Designing a minibinder against a phage tail assembly protein

The target is a phage tail assembly protein from Arcobacteraceae.

Target sequence: MNSKNKKTVAYLGDQKLELSTPLKIGGKDITEIVIKEPKVKDLKAVSHIKDDLEQTITLIANKSGFTIDEVEDFPTHIYMKLQELVKPFLS

Starting binder sequence: QLERLREMSEEELLEWLEDFAESLFRMFSRRRRRLSIRQMRQIIRFLEELIRELERRPEISEEIRLYIRWMRFMIRGLRKRIRRQEEEAQ

Structure prediction before any mutation:
Amino acid sequence: MNSKNKKTVAYLGDQKLELSTPLKIGGKDITEIVIKEPKVKDLKAVSHIKDDLEQTITLIANKSGFTIDEVEDFPTHIYMKLQELVKPFLS
Amino acid sequence: QLERLREMSEEELLEWLEDFAESLFRMFSRRRRRLSIRQMRQIIRFLEELIRELERRPEISEEIRLYIRWMRFMIRGLRKRIRRQEEEAQ
């Protein structure tokens, strides 16, 4: 029972968003953002956050290697696409 | 008020939505600012009207559908914030 749930989550893999216009962060030009596949422990780590937007931003930050402040400063169109990538893990 | 969106081309509408979404995102991503329950209800009503207006268009691009889904997510989050603030006032 429990092992089957962990295997099911692992099937989605890492998610990638390619950027048509490079995003400059910390003096680097970023051409893609990779969200590492969330594991059950990653979902548990943000489950205490009551605010849905804060929870989603935090998961994106934890799995992309960017800070929360950096994610909050992404162009909104880019943020919305990242939110779509993580949405299957949060529903 | 939102009736002006009916006259916009797809490009004009996407530019308008991008500016609107940026303003909304900045409003909610700043953790120090706390909106009143009344303000949040006004935002929810506006978002619901905006979604209805967008869905009236005969064809909706994938980009506009992304904004609609995001606004629905924001409405759900705002409703939860309102409930939490009402509980704190008890």

Every structure and effect described here comes from computation rather than measurement.

Would the swap W70F hurt how this binder sticks to the target? W70, on the binder's fourth helix, rests against target T76 and M80. No, it is predicted to help, and this becomes the running best. The phenylalanine lies against target Y79 and M80, so a smaller aromatic ring may fit this hydrophobic patch better.

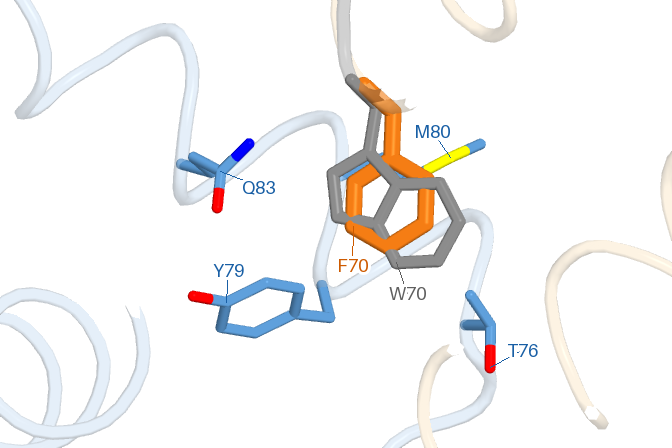
W70F, with the old side chain gray, the new one orange, and target T76, Y79, M80 and Q83 blue. Each close-up shows one of several predicted models, with close polar atoms joined by dashes; some don't hold up in repeat predictions, and the text doesn't count them.

What happens when the binder carries R76H, replacing a fourth-helix arginine that forms a salt bridge with target D52? Predicted binding stays level, and the swap is not kept. Histidine only grazes D52, which suggests this particular bridge is dispensable.

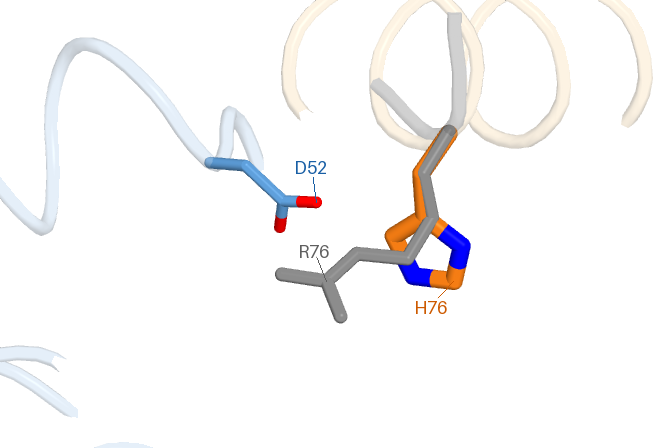
R76H beside target D52.

If the running best acquires S29T+I51V, which way does binding move? Binder S29 sits in a loop against target E72, while binder I51, on the third helix, has no lasting target contact. Upward, the prediction says, and both swaps are kept. Threonine still meets E72, and binder E22 regains a hydrogen bond to the backbone of target T76. The branched threonine may steady the loop, but either swap could be responsible.

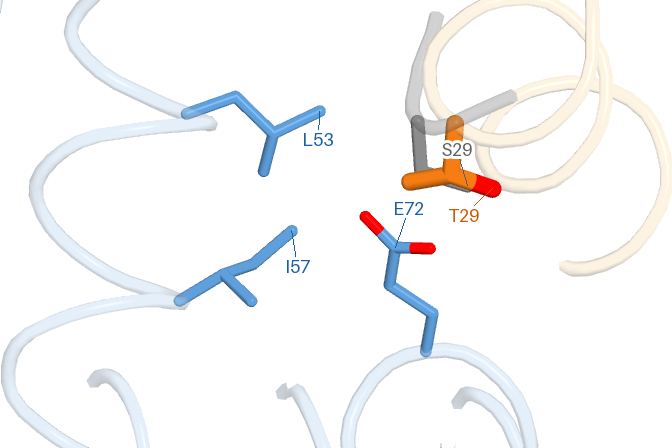
S29T with target L53, I57 and E72.

Is E22Q+R26K bad news for binding? On the binder's second helix, E22 hydrogen-bonds to the side chain and backbone of target T76, and R26 to the backbone of target E72 and F74. It is predicted to be neither good nor bad, so the running best stands. Those bonds disappear, but binder E18 picks up backbone bonds to target T76 and H77, perhaps compensating.

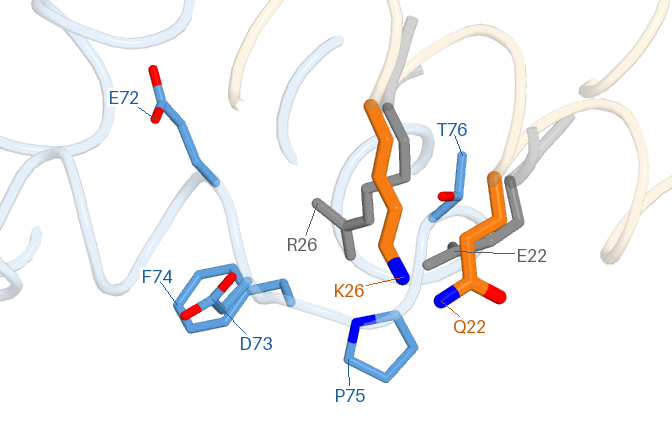
E22Q+R26K along target residues E72 through T76.

How is the thermodynamic favourability of binding affected by F73L+R76V? On the binder's fourth helix, F73 lies against target D52, L53 and Q83, and R76 pairs with D52. As computed, it hardly changes, and the pair is set aside. Leucine meets target Q83 and K87, while valine scarcely reaches D52. Again, the salt bridge from position 76 looks optional.

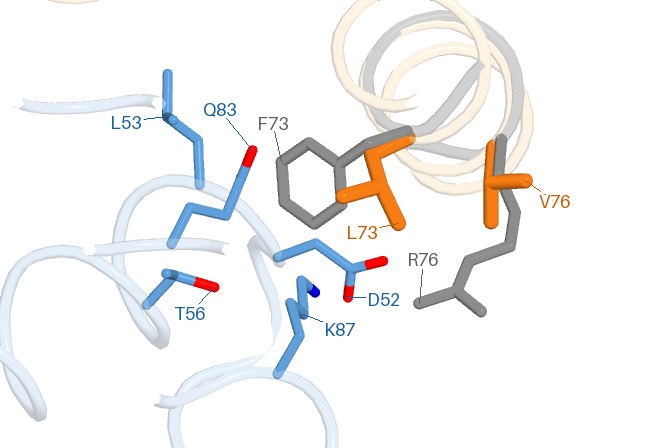
F73L+R76V with target D52, L53, Q83 and K87.

Would E22I+R84Q weaken the binder's hold? Binder E22 bonds to target T76, while R84, on the binder's fourth helix, bonds to the backbone of target K50 and forms a salt bridge with target D51. Yes, it is predicted to hurt badly, and the pair is dropped. No reliable bound arrangement emerges, so there are no new contacts to read. Disturbing two polar anchors at once may be too much.

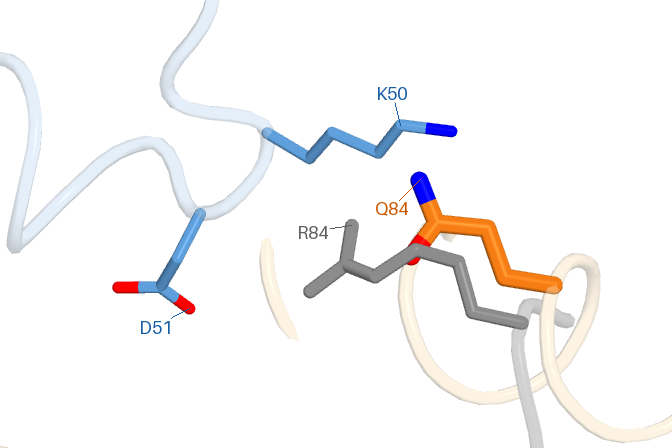
R84Q near target K50 and D51.

What becomes of binding with R30E+R69V? Binder R30, in a loop, forms a salt bridge with target D73. Binder R69, on the fourth helix, forms one with target E84, though it also sits near the target's positive K87. Predicted binding deteriorates sharply, and neither swap is kept. The glutamate finds no stable partner, and valine only brushes E84 and K87. Losing both bridges while adding negative charge near an acidic patch is a plausible cause.

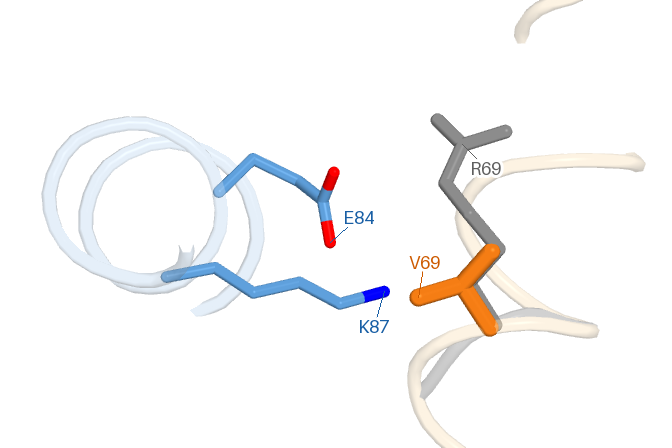
R69V with target E84 and K87.

Suppose the running best takes on E18R+R26M, both on its second helix: where does binding go? Binder E18 hydrogen-bonds to target H77, and binder R26 to the backbone of target E72 and F74. It is expected to stay flat, so nothing is carried forward. The new arginine skims H77 and methionine makes no lasting contact, suggesting that neither set of bonds is essential.

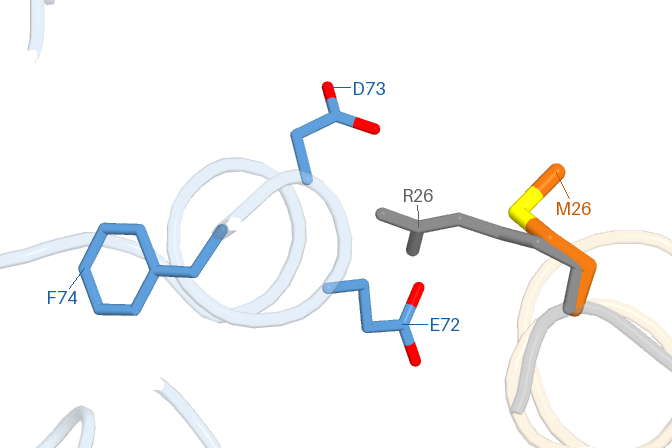
R26M with target E72, D73 and F74.

May I ask whether E22F+M74I is bad news? Binder E22 bonds to target T76, and M74, on the binder's fourth helix, leans on target L53. Yes, modelled binding is worse, and the pair is discarded. Both new side chains hardly reach those partners. Binder F25 also loses target T76 and binder R26 its backbone bonds, and fresh contacts from binder E18 and A21 apparently fail to make up the difference.

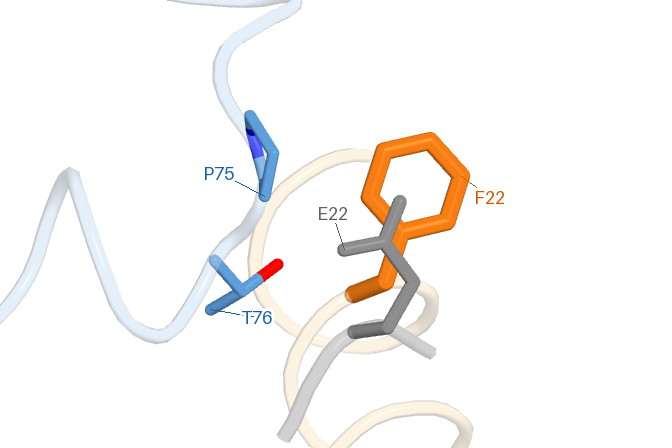
E22F beside target P75 and T76.

Does E15R+R56A make binding more or less favourable? These binder residues, on the second and third helices respectively, have no regular contact with the target. Predicted favourability is essentially unaffected, and the running best stays. The replacements do not engage the target either, which probably explains it.

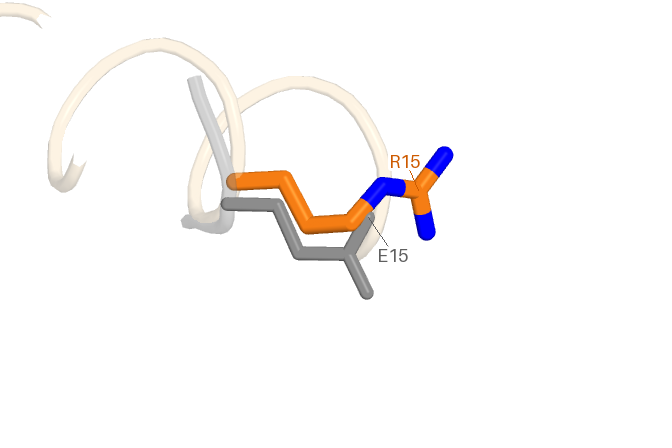
E15R, with no target residue close enough to draw.

Would F25R+F70W harm binding? F25, on the binder's second helix, lies against target E72, T76 and Y79, and binder F70 against target T76, Y79 and M80. Yes, the predicted loss is large, and both phenylalanines stay. Arginine hydrogen-bonds to target T76 and the backbone of V71, E72 and F74, but binder E22 and R26 lose their backbone bonds, and tryptophan touches only M80. The new bonds may not repay the cost of burying a charge, though this trial also undoes the helpful first swap.

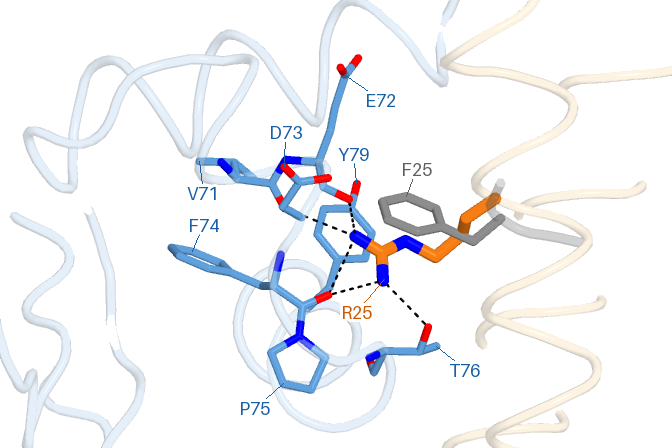
F25R with target V71, E72, F74, T76 and Y79.

What happens with F25I+F70I, which replaces the same two binder rings that share target T76 and Y79? Computed binding deteriorates greatly, and the pair is rejected. The binder can no longer be placed on the target with confidence. Isoleucine is still hydrophobic, so the reach and flat shape of a ring seem to matter at one or both positions.

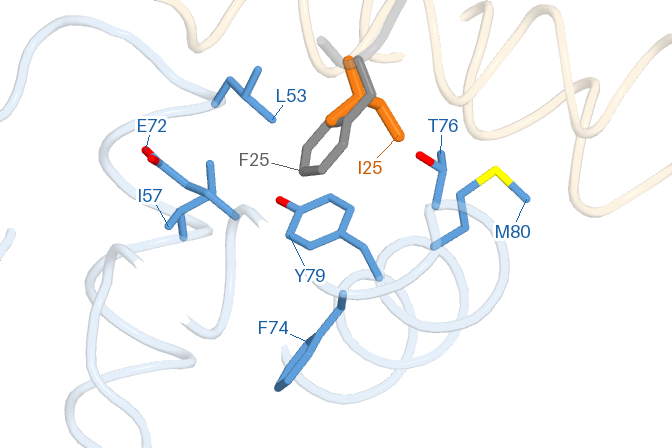
F25I laid onto the earlier design's pose, with target L53, I57, E72, T76 and Y79.

If the running best acquires M74A, trimming the methionine that rests on target L53, which direction does binding take? Downward, by prediction, so methionine stays. Alanine loses the contact, and although binder F28 now meets L53, that seems a poor substitute for a long nonpolar side chain at 74.

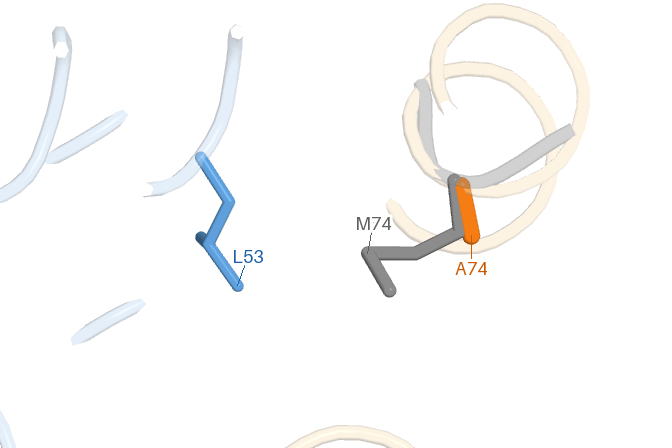
M74A beside target L53.

Is E18A+E22Q bad news, given that binder E18 bonds to target H77 and binder E22 to target T76? No, predicted binding is about the same, and the running best is unchanged. Alanine lets go of H77 and binder R26 loses its backbone bonds, but glutamine keeps both bonds to T76. Position 22 appears not to need a charge.

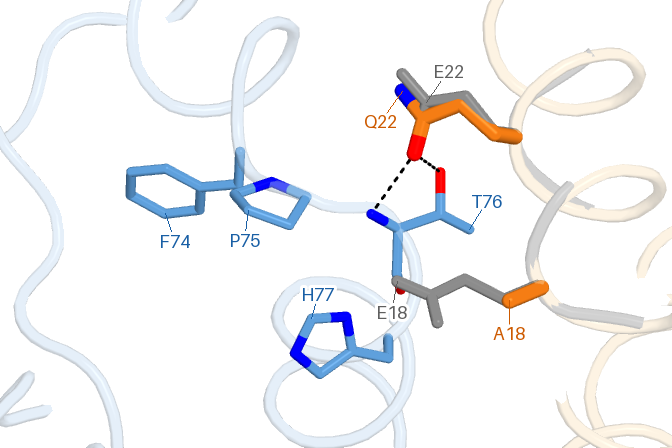
E18A+E22Q with target F74, P75, T76 and H77.

How does the favourability of binding respond to M71L+G77V? On the binder's fourth helix, M71 has no persistent target contact and G77 only just reaches target D52. It goes up in the prediction, and both swaps join the running best. Valine settles against target D52 and L53, binder R30 gains a salt bridge with target E72, and binder R84 presses on target D51. Valine plausibly fills space that glycine left empty, although the leucine, still off the interface, could contribute from within the binder.

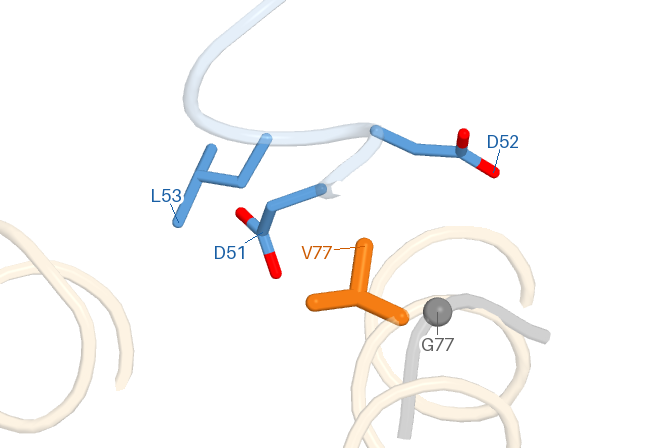
G77V with target D51, D52 and L53.

Would A21L+F73L loosen the binder's grip? A21, on its second helix, lightly touches target T76 and M80, while binder F73 covers target D52, L53 and Q83. Yes, it is predicted to hurt, and the pair is left behind. Binder L21 adds no firm contact and L73 retains only Q83. Binder F25 also loses target I57 and E72, and binder R30 its bridge to E72. F73L was tolerated alongside R76V, so the loss may reflect A21L or the changed surroundings.

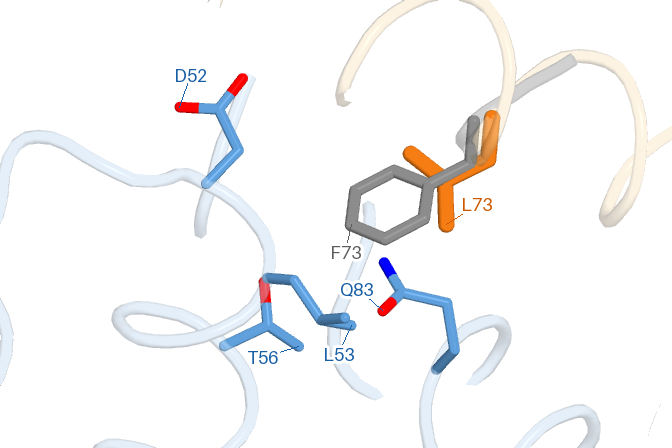
F73L with target D52, L53, T56 and Q83.

The best design overall carries S29T+I51V+W70F+M71L+G77V. It is predicted to bind far better than the starting design, with a confidently modelled interface.

Final binder sequence: QLERLREMSEEELLEWLEDFAESLFRMFTRRRRRLSIRQMRQIIRFLEELVRELERRPEISEEIRLYIRFLRFMIRVLRKRIRRQEEEAQ

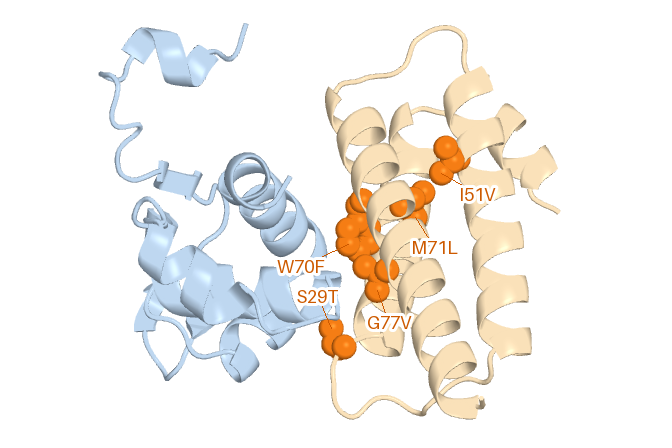
The final complex, with the target pale blue, the binder pale orange, and side chains that differ from the start as orange spheres.

What, then, does this target want? The predictions favour a nonpolar centre, with phenylalanines at binder positions 25 and 70 against target T76 and Y79, and with M74 and V77 against target L53. Binder F73 shares that surface and is the safer choice over leucine. Of these, only F70 and M74 are supported by single swaps.

Around that centre, the predictions favour a hydrogen-bonding glutamate or glutamine at binder position 22 for target T76, and arginines at 30, 69 and 84 facing the target's acidic E72 or D73, E84 and D51, respectively. That evidence comes from paired swaps, as does the case for threonine at 29. Binder positions 18, 26 and 76 look forgiving. The changes to avoid are shrinking M74 to alanine, replacing both central phenylalanines, and trading away outer polar anchors in pairs, as happens at 22 with 84 and at 30 with 69.